Reading an antibody interface with a plasmid maintenance killer protein

Our starting design is an antibody Fv that sits across helices and neighbouring loops of the plasmid maintenance system killer protein from Bacteroidota. Every structure here comes from a model, and every effect on binding is predicted from those structures, not measured.

Here is the target: MIEKFKHKGLKLYWTKGDSSKIPSEMLVKVRLILDLLDNVEAVPQDFEPFKNLRIHPLKGDLKGFWSLDVTGNYRIVFKFEDKNAYEIDLIDTH

And here is the starting design: VH: QVQLVQSGAEVKKPGASVKVSCKASGYISKDDFAHWVRQAPGQGLEWMGYILPAMRMTKYNEKFKGKATMTSDTSASTAYMELSSLRSDDTAVYYCARITLIEFTMVYWGQGTTVTVSS VL: DIVMTQSPSTLSASVGDRVTITCKASQSISIQLAWYQQKPGKAPKLLISDASTLQSGVPSRFSGSGSGTEFTLTISSLQPDDFATYFCQQYLLTPFTFGQGTKLEIK

H: and L: mark the antibody's heavy and light chains, and target residues have no prefix. Numbering runs sequentially along each chain.

On the heavy side, H:K30, H:D31, H:L52 and H:A54 gather around the target loop at P49 and F50, while H:M55 lies against L36, V40 and F50. Nearby, D35 takes a hydrogen bond from H:Y50 and a salt bridge from H:K59, with H:M57 alongside. H:F33 and H:I102 touch L32. Both chains meet R31, and the light chain reaches on to Y13 and G17.

We begin with H:F33Y, whose predicted binding underperforms the starting design. The phenylalanine, in CDR-H1, rests against L32, whereas the tyrosine variant cannot be placed with confidence. Perhaps the added hydroxyl is hard to accommodate among these particular neighbours. We keep the starting design.

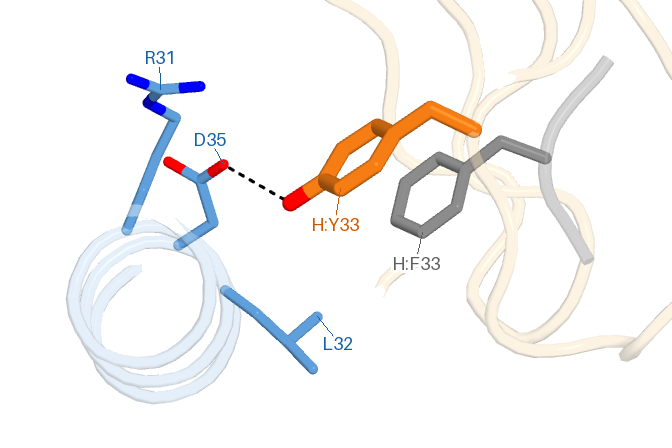
H:F33Y is shown near R31, L32 and D35, with the old side chain gray, the new one orange and target residues blue. These views use one predicted model apiece and draw its polar contacts as dashes; the text counts only contacts that most of the models share.

Variant H:F104P is predicted to enhance affinity. In CDR-H3, the phenylalanine only grazes V28 and R31, while proline settles against V28. Elsewhere, H:M55 gains contact with N39, H:L101 reaches L53, and L:Q32 forms a hydrogen bond to the backbone of S24. Proline restricts the backbone, so it may hold the loop in a shape that seats both chains better. This becomes the best design so far.

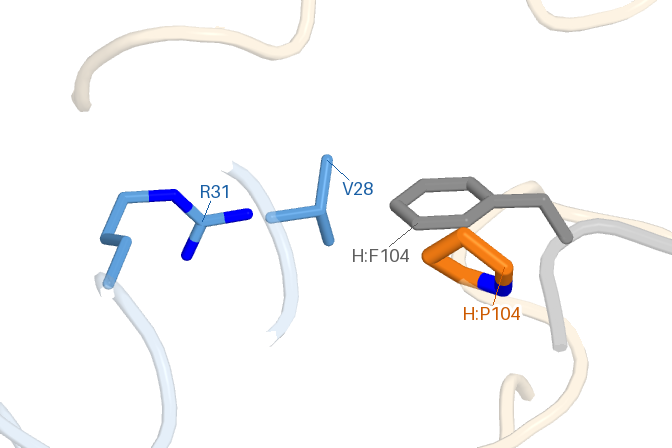
H:F104P is shown with target residues V28 and R31.

Next, H:I102E is computed to be an affinity-enhancing change. In the best design so far, this CDR-H3 isoleucine merely brushes N52. Glutamate makes a salt bridge with K29, and H:L101 gains contact with F50, although L:L92 loses its backbone hydrogen bond to Y13. The likely benefit is that an underused hydrophobic group gives way to a charge with a partner. We carry it forward.

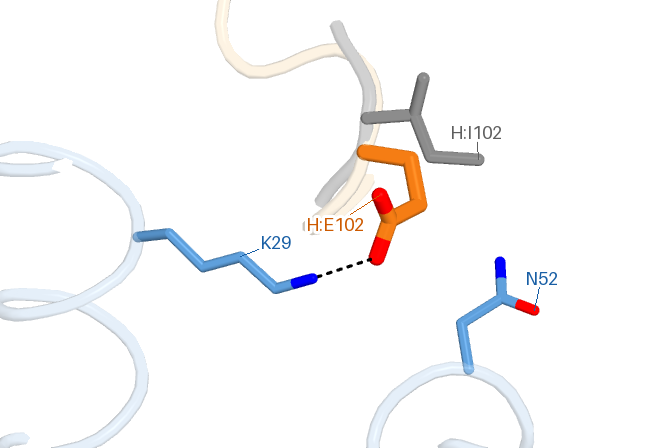
H:I102E is shown with target residues K29 and N52.

Introduced together, H:D31E and H:R56G produce essentially no net change in predicted binding. The longer acid in CDR-H1 leans on F50 as aspartate does, and glycine gives up only a glancing contact with E41. L:L92 regains its bond to Y13 and touches S19, while H:A54 loses F50. These shifts may simply balance, and we keep neither mutation.

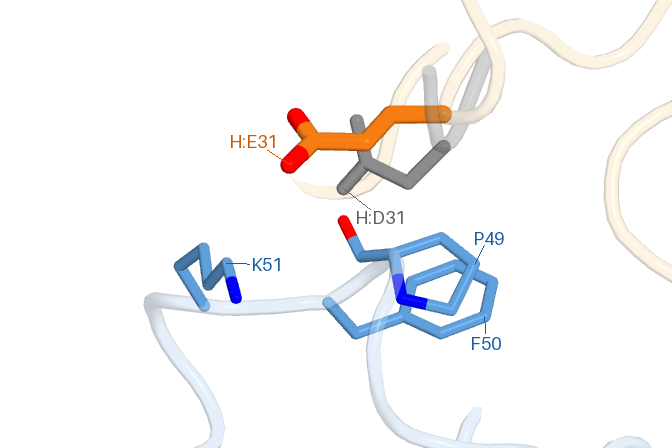
H:D31E is shown with target residues P49, F50 and K51.

With H:M55Y and H:K59Y, modelled binding falls far below that of the best design so far. In CDR-H2, the methionine fits among L36, V40, D46 and F50, and the lysine pairs with D35. The double tyrosine variant has no reliable placement. A rigid ring may not fit where methionine bends, and tyrosine cannot supply lysine's charge, but we cannot divide the blame. Both are set aside.

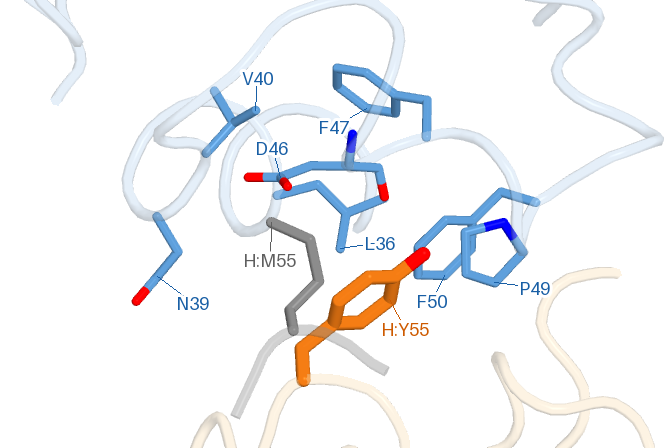
H:M55Y, laid onto the earlier design's pose, is shown with L36, N39, V40, D46, F47, P49 and F50.

Variant H:K30M is predicted to preserve affinity. At this point the CDR-H1 lysine only skims P49, and methionine does the same. The positive charge apparently contributes little here, and the lysine stays.

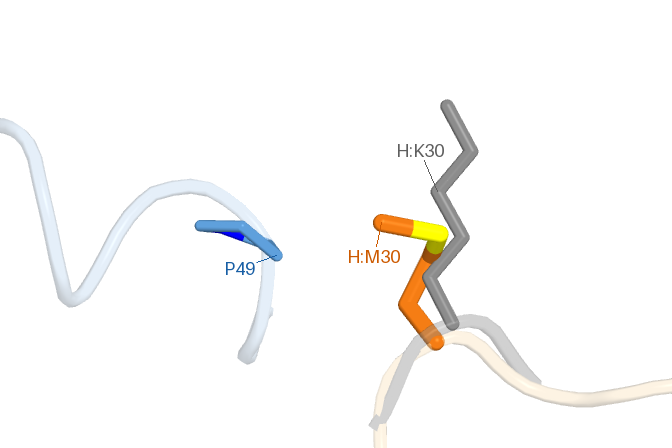
H:K30M is shown with target residue P49.

The pairing of H:F33Y with L:F96Y is, in the model, an affinity-enhancing change. The phenylalanines lie against L32 and R31 respectively. Afterwards, H:Y33 only grazes L32 and L36, and L:Y96, in CDR-L3, only grazes L32. The hydrogen bond from H:Y50 to D35 disappears, as do the backbone bonds linking L:Y91 and L:L92 to R31. These contacts do not explain the gain. Since H:F33Y alone fares worse in the starting design, its partner or the intervening mutations presumably matter. We carry both tyrosines forward.

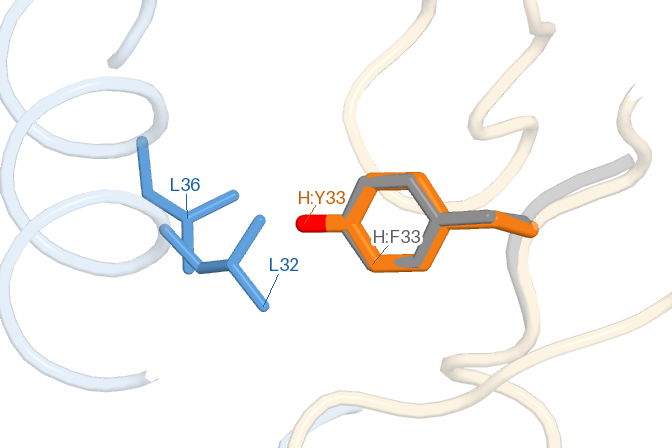
H:F33Y is shown with target residues L32 and L36.

Introduced into that design, H:M57Y produces a large loss in predicted binding. This CDR-H2 methionine lies along D35 and N39 on a target helix, and with tyrosine the model finds no convincing arrangement. The helix surface may accept a slender, flexible chain more readily than a broad ring. We keep methionine.

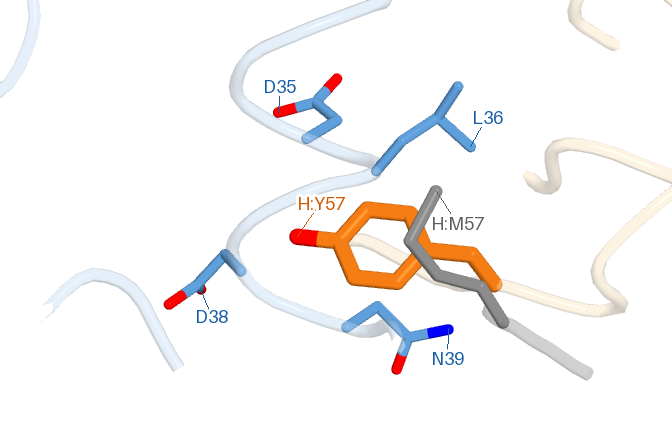
H:M57Y is shown with target residues D35, L36, D38 and N39.

The H:D31M variant's computed binding underperforms the best design so far by a wide margin. Aspartate sits against F50, whereas the methionine variant's position on the target is uncertain. Recall that glutamate is tolerated here, alongside H:R56G. That suggests the acidic group matters, perhaps for the loop's shape or hydration, even next to a hydrophobic ring. Aspartate stays.

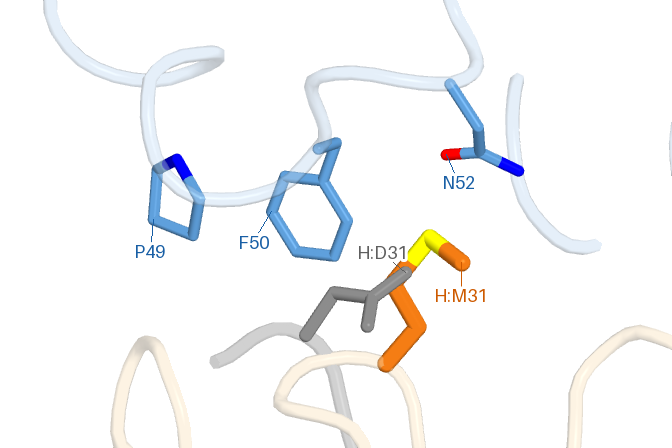
H:D31M is shown with target residues P49, F50 and N52.

Variant L:Q32V is predicted to enhance affinity greatly. In CDR-L1, glutamine touches V28 and donates a hydrogen bond to the backbone of S24. Valine gives up that bond and nestles against both L27 and V28. Meanwhile, L:I31 meets S24, L:Y91 recovers its backbone hydrogen bond to R31, and H:M55 gains one to N39. A compact hydrophobic side chain seems to suit this nonpolar stretch of helix, and may let the whole Fv sit more snugly. We carry valine forward.

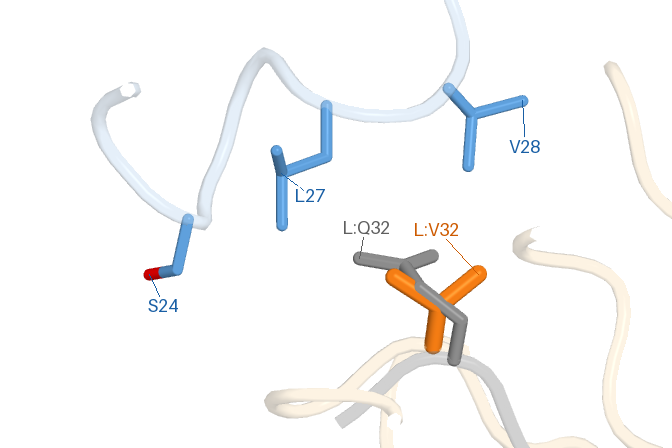
L:Q32V is shown with target residues S24, L27 and V28.

In the modelled complex, L:Y96I is an affinity-neutral change. By now the tyrosine both lies against R31 and forms a hydrogen bond with it, while isoleucine makes no consistent contact with the target. The contacts alone do not explain why that loss costs so little. We retain tyrosine.

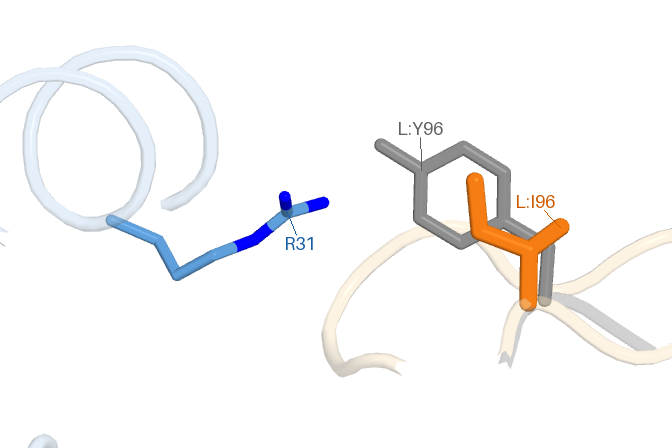
L:Y96I is shown with target residue R31.

Placed in the best design so far, H:M55T produces a loss in expected binding. Methionine spans L36, V40, D46 and F50 and has a backbone hydrogen bond to N39. Threonine keeps only F50. H:A54 also loses F50, and a new salt bridge between H:K30 and E48 does not make up the difference. The short, branched side chain probably cannot reach across this patch, so methionine stays.

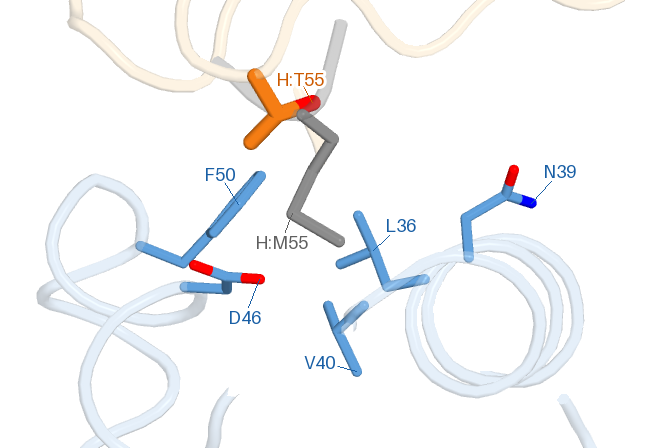
H:M55T is shown with target residues L36, N39, V40, D46 and F50.

With H:L52V and H:L101F, predicted binding falls short of the best design so far. In CDR-H2, shortening leucine to valine leaves only a faint touch on F50. In CDR-H3, phenylalanine keeps leucine's contacts with L32, F50 and L53 and adds K29, I33 and L36, while H:Y50 regains its bond to D35. Looser packing at F50 or crowding by the ring could outweigh those additions, but neither mutation is tested alone. We keep both leucines.

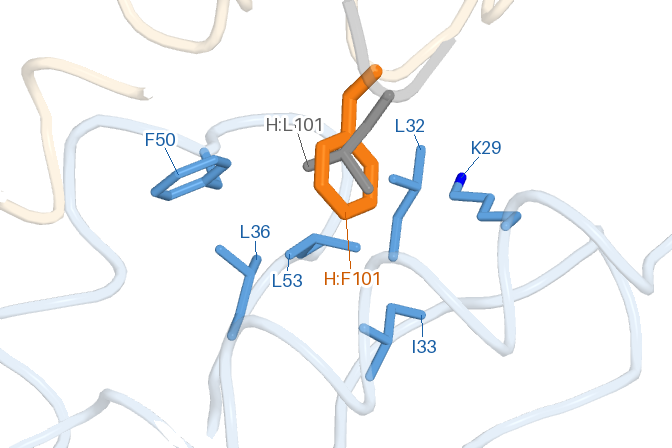
H:L101F is shown with target residues K29, L32, I33, L36, F50 and L53.

Variant L:T94I is computed to preserve affinity. Threonine and isoleucine alike scarcely reach R31 from this spot in CDR-L3, which is probably why a more hydrophobic side chain changes so little. Threonine stays.

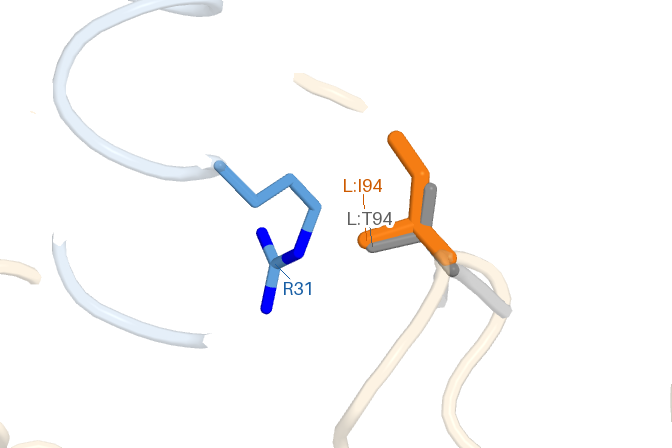
L:T94I is shown with target residue R31.

Together, H:M55Q and L:S30Y are predicted to be a strongly affinity-reducing change. Methionine fills its patch between L36 and F50, while the CDR-L1 serine lightly touches S19, S24 and L27. With both replaced, no trustworthy complex emerges. Glutamine has similar reach but brings a polar amide to a largely hydrophobic surface, and tyrosine may crowd the light chain's edge. Either could be responsible, and we keep neither.

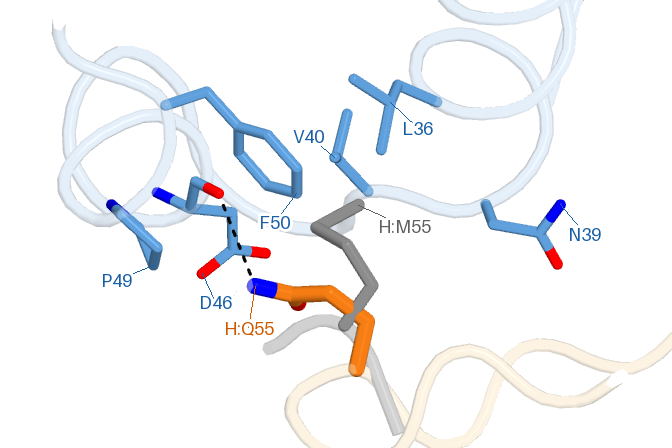
H:M55Q is shown with target residues L36, N39, V40, D46, P49 and F50.

The best design overall therefore carries H:F33Y, H:I102E, H:F104P, L:Q32V and L:F96Y. Its interface is modelled with confidence, and its predicted binding is far better than that of the starting design.

Here is its sequence: VH: QVQLVQSGAEVKKPGASVKVSCKASGYISKDDYAHWVRQAPGQGLEWMGYILPAMRMTKYNEKFKGKATMTSDTSASTAYMELSSLRSDDTAVYYCARITLEEPTMVYWGQGTTVTVSS VL: DIVMTQSPSTLSASVGDRVTITCKASQSISIVLAWYQQKPGKAPKLLISDASTLQSGVPSRFSGSGSGTEFTLTISSLQPDDFATYFCQQYLLTPYTFGQGTKLEIK

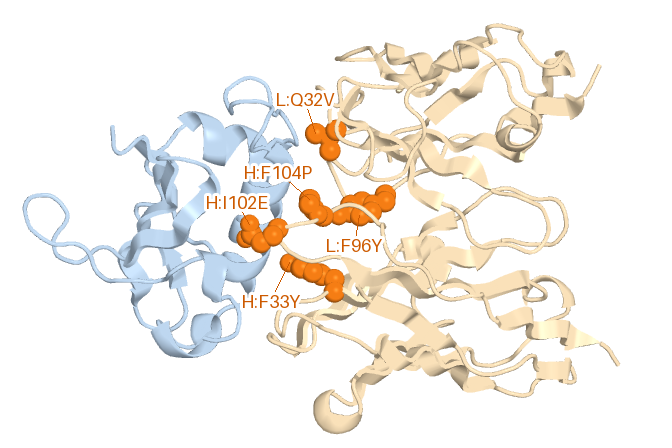
The whole final complex is shown with the target pale blue, the binder pale orange and the side chains that differ from the start as orange spheres.

So what does this target want from a binder? The predictions favor hydrophobic side chains of well-matched size in two areas. Around L32, L36, V40 and F50, they favor flexible methionines at H:M55 and H:M57, the latter lying along D35 and N39, together with the leucines H:L52 and H:L101. Around L27 and V28, they favor compact residues, L:V32 and H:P104, with the valine giving the largest predicted step.

Among the polar positions, they favor an acid at H:E102 to meet K29, and an acid retained at H:D31 beside F50. CDR-L3 holds R31 through backbone hydrogen bonds at L:Y91 and L:L92. H:Y33 and L:Y96 are favored when introduced together, though isoleucine can stand in for the latter, and H:K30 and L:T94 also tolerate the replacements tried.

The predictions argue against shortening H:M55, putting a ring at H:M57, or trading the acid at H:D31 for methionine. Tyrosine or glutamine at H:M55 also looks risky, though each appears only with a second mutation. And they caution against adding bulk just to collect contacts, because on this surface a variant that touches more of the target can still be predicted to bind less well.